A minibinder for a Streptomyces RICIN domain-containing protein

The binder covers a patch of strands and neighboring loops on the target, a Streptomyces RICIN domain-containing protein. This surface mixes acidic and hydrophobic side chains with exposed backbone.

Target sequence: MFNAVMQGWKRKTGSRARMWVIGAAFVTASAAMTSPASASTSGWFGLETYYNNGAGLSVDFCLDSNANKQVYVNLCQVPGNKNQDWTWQAYSGDYYQIKDEATGYCLDSNASGQVYTNPCQTPGNLYQDWYMPGKPGTTFVQDRATGRELALDDPSPNAPVHTTPPNGSDWNLIQ

Starting binder, 77 residues: MKKKKFYVVDAEKLSENITRFTLESDGEYVMIRIDSHFDVSDIEKDDWVELGSDNPPPGPNLVGVELKYIKKIKEKQ

Modelled complex:
Amino acid sequence: MFNAVMQGWKRKTGSRARMWVIGAAFVTASAAMTSPASASTSGWFGLETYYNNGAGLSVDFCLDSNANKQVYVNLCQVPGNKNQDWTWQAYSGDYYQIKDEATGYCLDSNASGQVYTNPCQTPGNLYQDWYMPGKPGTTFVQDRATGRELALDDPSPNAPVHTTPPNGSDWNLIQ
Amino acid sequence: MKKKKFYVVDAEKLSENITRFTLESDGEYVMIRIDSHFDVSDIEKDDWVELGSDNPPPGPNLVGVELKYIKKIKEKQ
Repeated sequence: MFNAVMQGWKRKTGSRARMWVIGAAFVTASAAMTSPASASTSGWFGLETYYNNGAGLSVDFCLDSNANKQVYVNLCQVPGNKNQDWTWQAYSGDYYQIKDEATGYCLDSNASGQVYTNPCQTPGNLYQDWYMPGKPGTTFVQDRATGRELALDDPSPNAPVHTTPPNGSDWNLIQ
Repeated sequence: MKKKKFYVVDAEKLSENITRFTLESDGEYVMIRIDSHFDVSDIEKDDWVELGSDNPPPGPNLVGVELKYIKKIKEKQ
């Protein structure tokens, strides 16, 4: 059935219907959905990007959000700006919900790579489940539903955040 | 030469040659990294610093600033 086991499903059409079915047991890693009640850590993380024109100074940007559910980066503001404070909560194995402290909303996305926040949904919304294997420290942030990674094009104040296919984009958790 | 003073809210050595500072001025914060262009080994949390540049002069967020110096100062200077 389509694409040897190695290939999995639907690179061209694959994402459309590839629910197959490769060693389903492994794909059903959500069997770990029997995970205990979530444990959370309070903190915030910023994108490790900077602007440097060779003068020895760089400026950091942090993931930010607002009551209108928009997600972007902005100049890091520590302490005192809870819109840049995100907590993560273990939900299922290595997947986390990432919640904005100011709004209580969870980081969310869609198949088009748009990134925003919404009320936290548990269980059943894989777009709010994120994989962060390098935390604490430098990590990529990957959407469970799509396999796409959190990224931005150009680090500047209010720059919007989206997802891209995996490309090695890294974020650093800072507190 | 233009200059601006900042309070050092935090200082973290990221590597042998890079220190991250959280600076504050007039209730606004900016996090920066200083590399081996400058010797910042004597600058710590709760110090005051002065940053100097010509083009552009140091603004509140320091984006694009071509730094000429960063030095520890007394808070009243």

All structures and effects on binding described here are computed predictions, not laboratory measurements.

At the start, the binder's third strand pairs with the target's backbone at Ser58 and Asp60, and the following loop continues the pairing at target Gly56. All mutations are in the binder, and each trial builds on, and is compared with, the best design so far.

1. Ile32→Met and Phe38→Trp. Ile32, in the third strand, packs against target Leu57, and loop residue Phe38 rests on target Gly56. The variant probably binds much less strongly. Met32 still meets Leu57, while Trp38 trades the packing for a hydrogen bond to the target's Ala55 backbone. Either larger side chain may fit poorly.

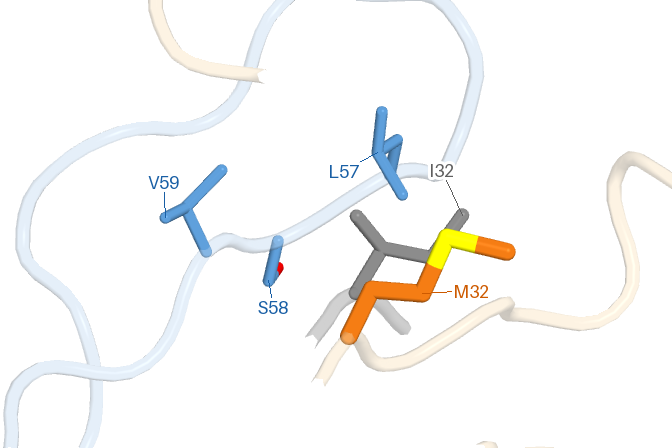
Ile32→Met beside target Leu57, Ser58 and Val59, with the old side chain gray, the new one orange and target residues blue. Dashes in these pictures mark polar contacts in a single prediction; only those that persist from model to model count as bonds in the text.

2. Arg33→Lys and Glu66→Tyr. Arg33, in the third strand, forms salt bridges with target Glu48 and Asp60; loop residue Glu66 grazes target Asn53. The predicted grip loosens sharply, and no reliable binding arrangement emerges. Lysine keeps the charge but may not span both acids as arginine's broad tip does, though Tyr66 could also be responsible.

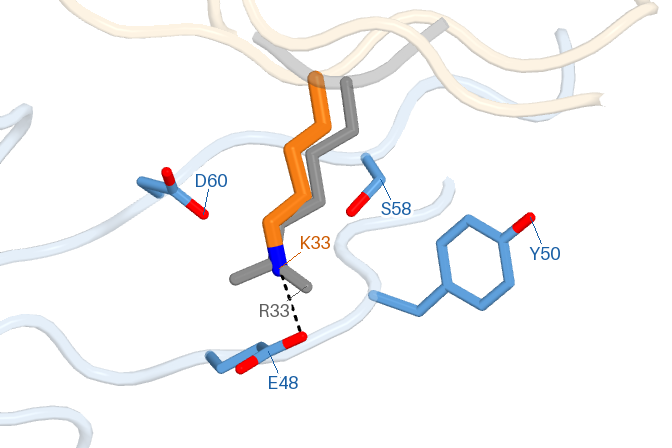
Arg33→Lys with target Glu48, Tyr50, Ser58 and Asp60.

3. Glu28→Leu. Glu28, in the third strand, hydrogen-bonds to target Gln77. The modelled interface improves, and the mutation is kept. Leu28 hardly reaches Gln77, but binder Tyr29 gains a backbone hydrogen bond to it. Giving up the side-chain bond may let the strand settle more favorably.

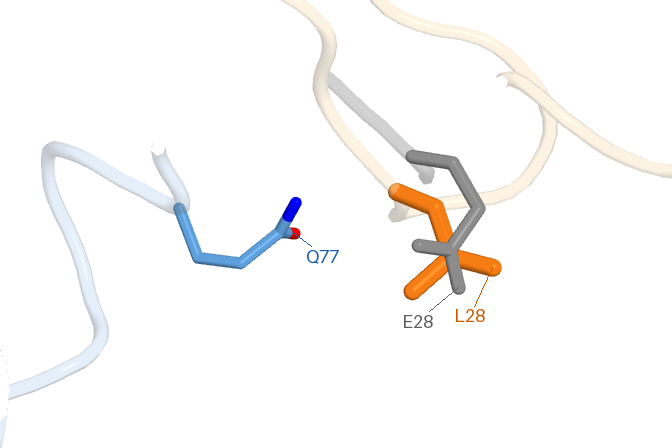
Glu28→Leu near target Gln77.

4. Thr22→Asn and His37→Thr. Thr22, in the second strand, only brushes target Val78, and loop residue His37 lies against target Gly56. The pair seems to help predicted binding, and both are carried forward. Asn22 hydrogen-bonds to the Val78 backbone, plausibly through its longer reach. Thr37 makes only light contact, and binder Met31 gains packing against target Ile174. This trial alone cannot divide the credit.

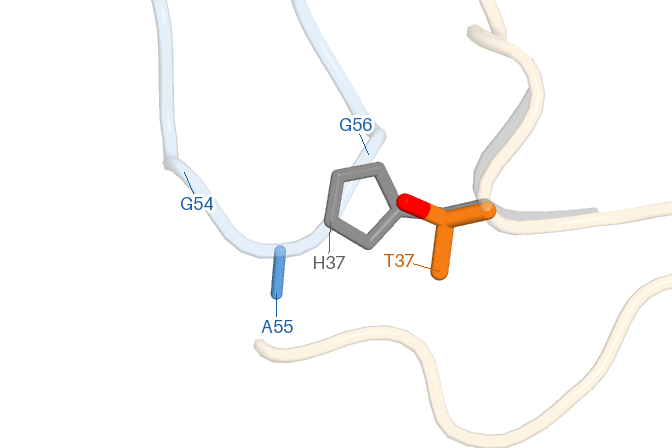
His37→Thr beside target Gly54, Ala55 and Gly56.

5. Arg33→Ile and Asn61→Arg. Besides its salt bridges, Arg33 now packs against target Tyr50, Ser58 and Asp60. Loop residue Asn61 touches target Leu75. The mutations leave a far weaker predicted binder that cannot be placed with confidence. Isoleucine offers the two acids no countercharge, a likely cost, although Arg61 may contribute.

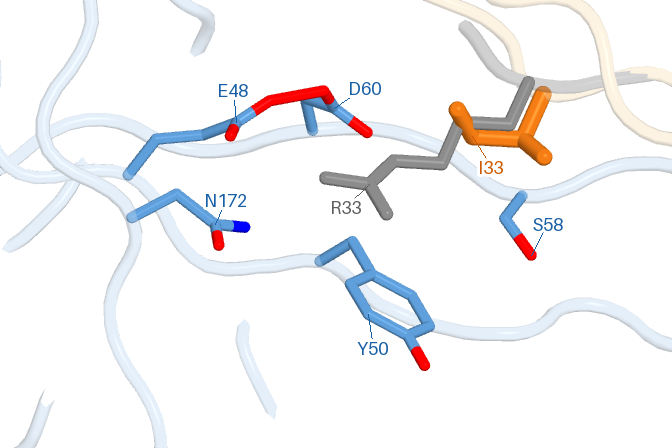
Arg33→Ile laid onto the earlier pose, with target Glu48, Tyr50, Ser58 and Asp60.

6. Met31→Phe. Met31, in the third strand, pairs its backbone with target Asp60 and packs against target Asp60, Cys76, Val78 and Ile174. The mutation pushes predicted binding steeply downward. Phe31 loses Ile174, binder Asn22 loses its hydrogen bond, and binder Tyr29 and Arg33 each lose some packing. A rigid ring apparently disturbs a site that flexible methionine fits.

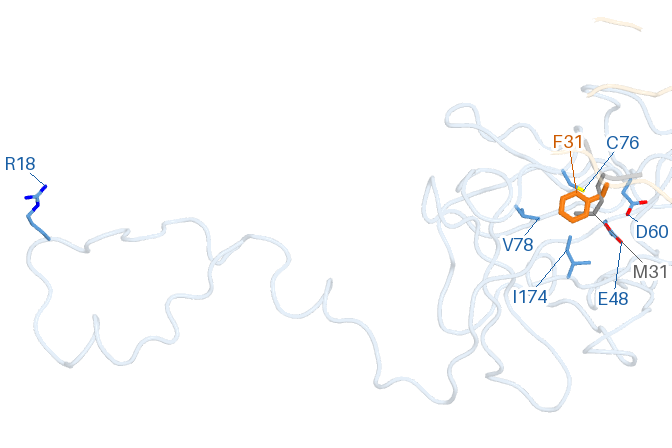
Met31→Phe among target Asp60, Cys76, Val78 and Ile174.

7. Arg33→Leu and Phe38→Gln. Arg33 bridges the target's two acids, and Phe38 covers target Gly56. This variant probably binds far less strongly, and its placement is uncertain. Losing the salt bridges is again a plausible cause, but so is replacing a flat ring with a polar chain over glycine.

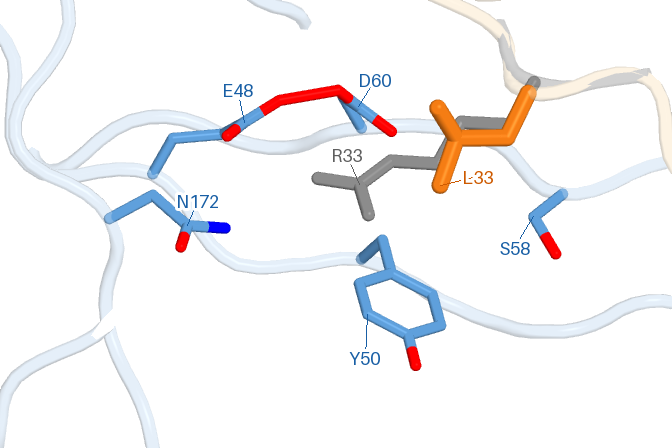
Arg33→Leu superimposed on the earlier pose, near target Glu48, Tyr50, Ser58 and Asp60.

8. Tyr29→Gln and Asn61→Met. Tyr29, in the third strand, lies across target Gln77, Val78 and Pro79, while Asn61 contacts target Leu75. The modelled grip loosens greatly. Gln29 merely skims target Leu75 and Cys76, and Met61 reaches target Leu75 and Pro157. Binder Leu28 picks up Leu75, but binder Asn22 loses its hydrogen bond and Met31 some packing. The aromatic ring may hold this end of the interface in position, though the mutations are not separated.

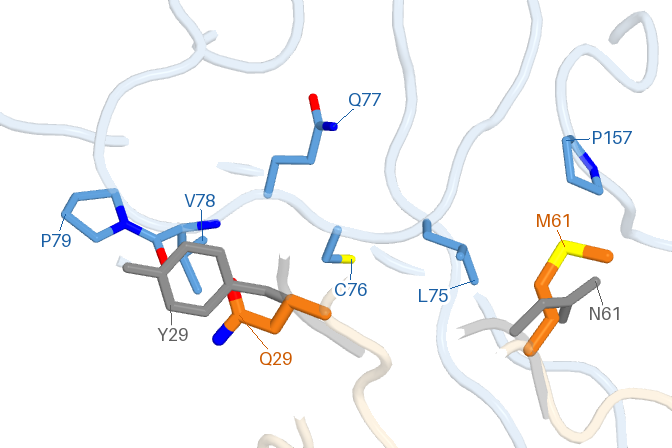
Tyr29→Gln and Asn61→Met with target Leu75 through Pro79 and Pro157.

9. Gly64→Asp. Loop residue Gly64 makes a backbone hydrogen bond to target Asn53. The predicted interface is worse. Asp64 finds no lasting contact, and binder Val63 and Met31 both lose packing. Glycine may permit a loop shape that aspartate disfavors.

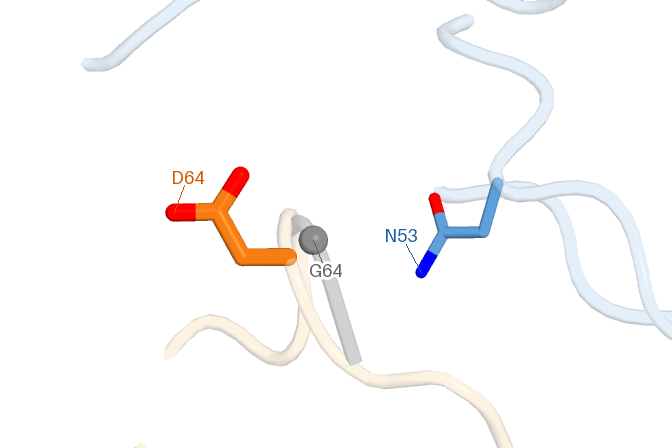
Gly64→Asp near target Asn53.

10. Asn22→Thr. Asn22 bonds to the backbone of target Val78. The reversion seems to hurt predicted binding. Thr22 hardly meets Val78, suggesting that asparagine's hydrogen bond is useful and contributed to the gain in trial 4.

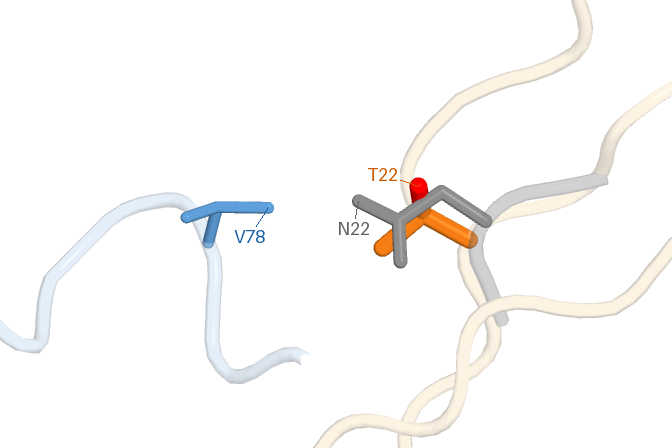
Asn22→Thr beside target Val78.

11. Asn22→Thr and Ile32→Val. Asn22 holds the target's Val78 backbone, and Ile32 sits against target Leu57. The pair leaves a much weaker binder in the prediction. Thr22 has no stable contact, while Val32 still touches Leu57. Binder Arg20 gains a salt bridge to target Asp60, but binder Met31 loses target Ile174. The drop exceeds that in trial 10, so the smaller valine probably adds a cost, perhaps through looser packing.

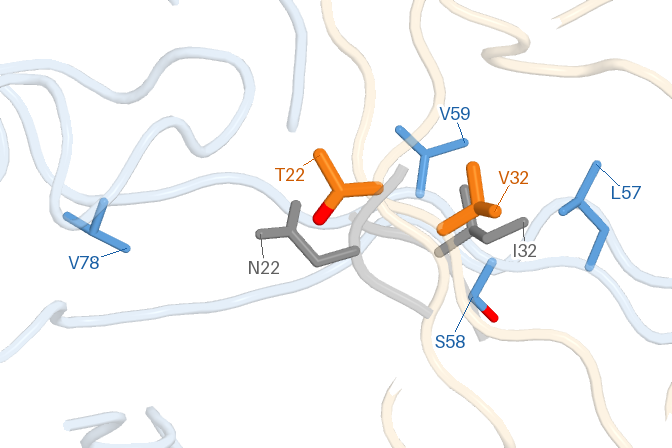
Ile32→Val and Asn22→Thr with target Leu57, Ser58, Val59 and Val78.

12. Arg20→Lys and Met31→Ile. Arg20, in the second strand, forms a salt bridge with target Glu48, and Met31 nestles by target Cys76, Val78 and Ile174. Together they push predicted binding far downward, leaving no trustworthy pose. Branched isoleucine may fit methionine's site badly, but this trial cannot clear the lysine.

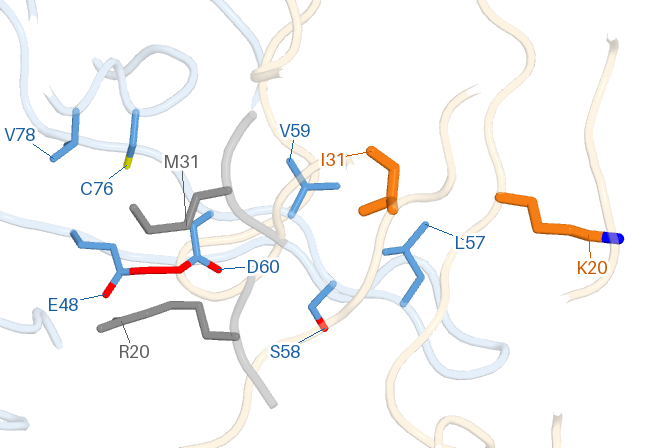
Met31→Ile and Arg20→Lys laid onto the earlier pose, with target Glu48, Asp60, Cys76 and Val78.

13. Phe38→Thr and Asn61→Trp. These loop positions rest on target Gly56 and Leu75, respectively. The variant probably binds much more weakly, with no dependable pose to inspect. Threonine may cover Gly56 poorly, or tryptophan may crowd Leu75.

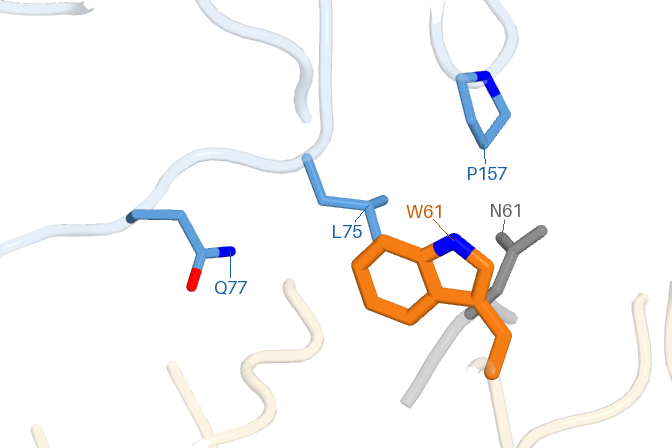
Asn61→Trp placed on the earlier pose, near target Leu75, Gln77 and Pro157.

14. Ile34→Thr and Leu67→Trp. Ile34, in the third strand, and loop residue Leu67 both pack against target Leu57. The predicted grip loosens. Trp67 keeps that contact, but Thr34 nearly loses it and binder Val65 loses it altogether. A smaller, polar side chain and a bulky ring probably disrupt the hydrophobic cluster around Leu57.

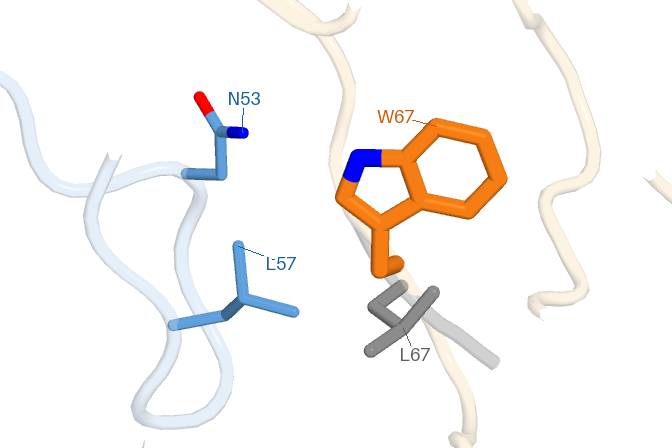
Leu67→Trp beside target Asn53 and Leu57.

15. Arg20→Lys and Val63→Thr. Arg20 pairs with target Glu48, while loop residue Val63 packs against target Tyr51, Val59 and Phe61. The modelled interface improves, and both mutations are kept. Lys20 bridges target Glu48 and Asp60, despite lying near the like charge of target Lys10. Thr63, similar in shape to valine, retains Tyr51 and Phe61 but loses Val59. The added salt bridge may explain the gain, though neither mutation is isolated. Lysine's acceptability here points toward Ile31 as the problem in trial 12.

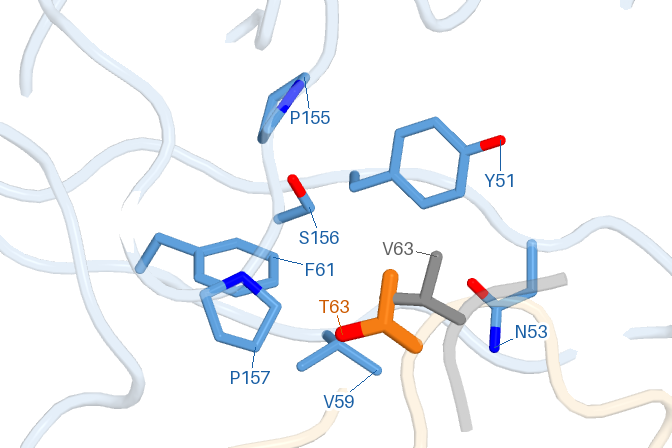
Val63→Thr among target Tyr51, Asn53, Val59 and Phe61.

The best design overall comes from trial 15 and carries Arg20→Lys, Thr22→Asn, Glu28→Leu, His37→Thr and Val63→Thr. It is predicted to bind far better than the starting design, with a confidently modelled interface.

Final binder: MKKKKFYVVDAEKLSENITKFNLESDGLYVMIRIDSTFDVSDIEKDDWVELGSDNPPPGPNLTGVELKYIKKIKEKQ

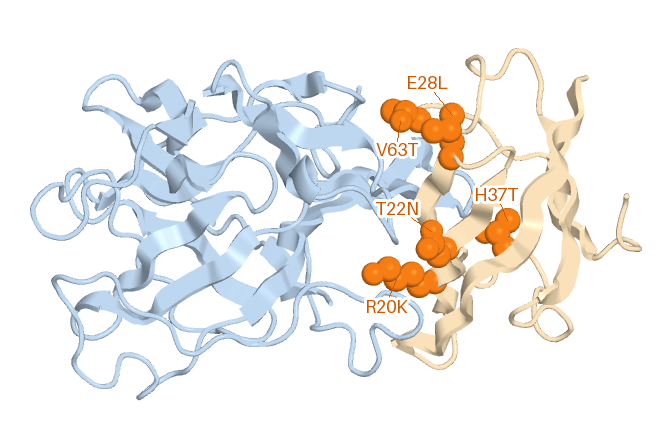
The final complex, with the target pale blue, the binder pale orange and side chains that differ from the start as orange spheres.

The predictions favor a binder that pairs its backbone with target Gly56, Ser58 and Asp60, and whose loop at positions 62 to 65 offers backbone hydrogen bonds to target Asn53, with glycine at 64. Target Glu48 and Asp60 call for positive partners, here binder Lys20 and Arg33. Target Leu57 suits a cluster of aliphatic side chains: binder Ile32, Ile34, Val65 and Leu67. Around target Val78, the favored binder residues are flexible Met31, aromatic Tyr29 and hydrogen-bonding Asn22, with leucine preferred to glutamate at 28.

The clearest choices to avoid are phenylalanine at binder position 31, aspartate at 64 and threonine at 22, and probably valine at 32. Every variant replacing binder Arg33, Phe38 or Asn61 is also predicted to bind far worse, but each carries a second mutation, so keeping those residues is prudent even though their individual importance is unresolved.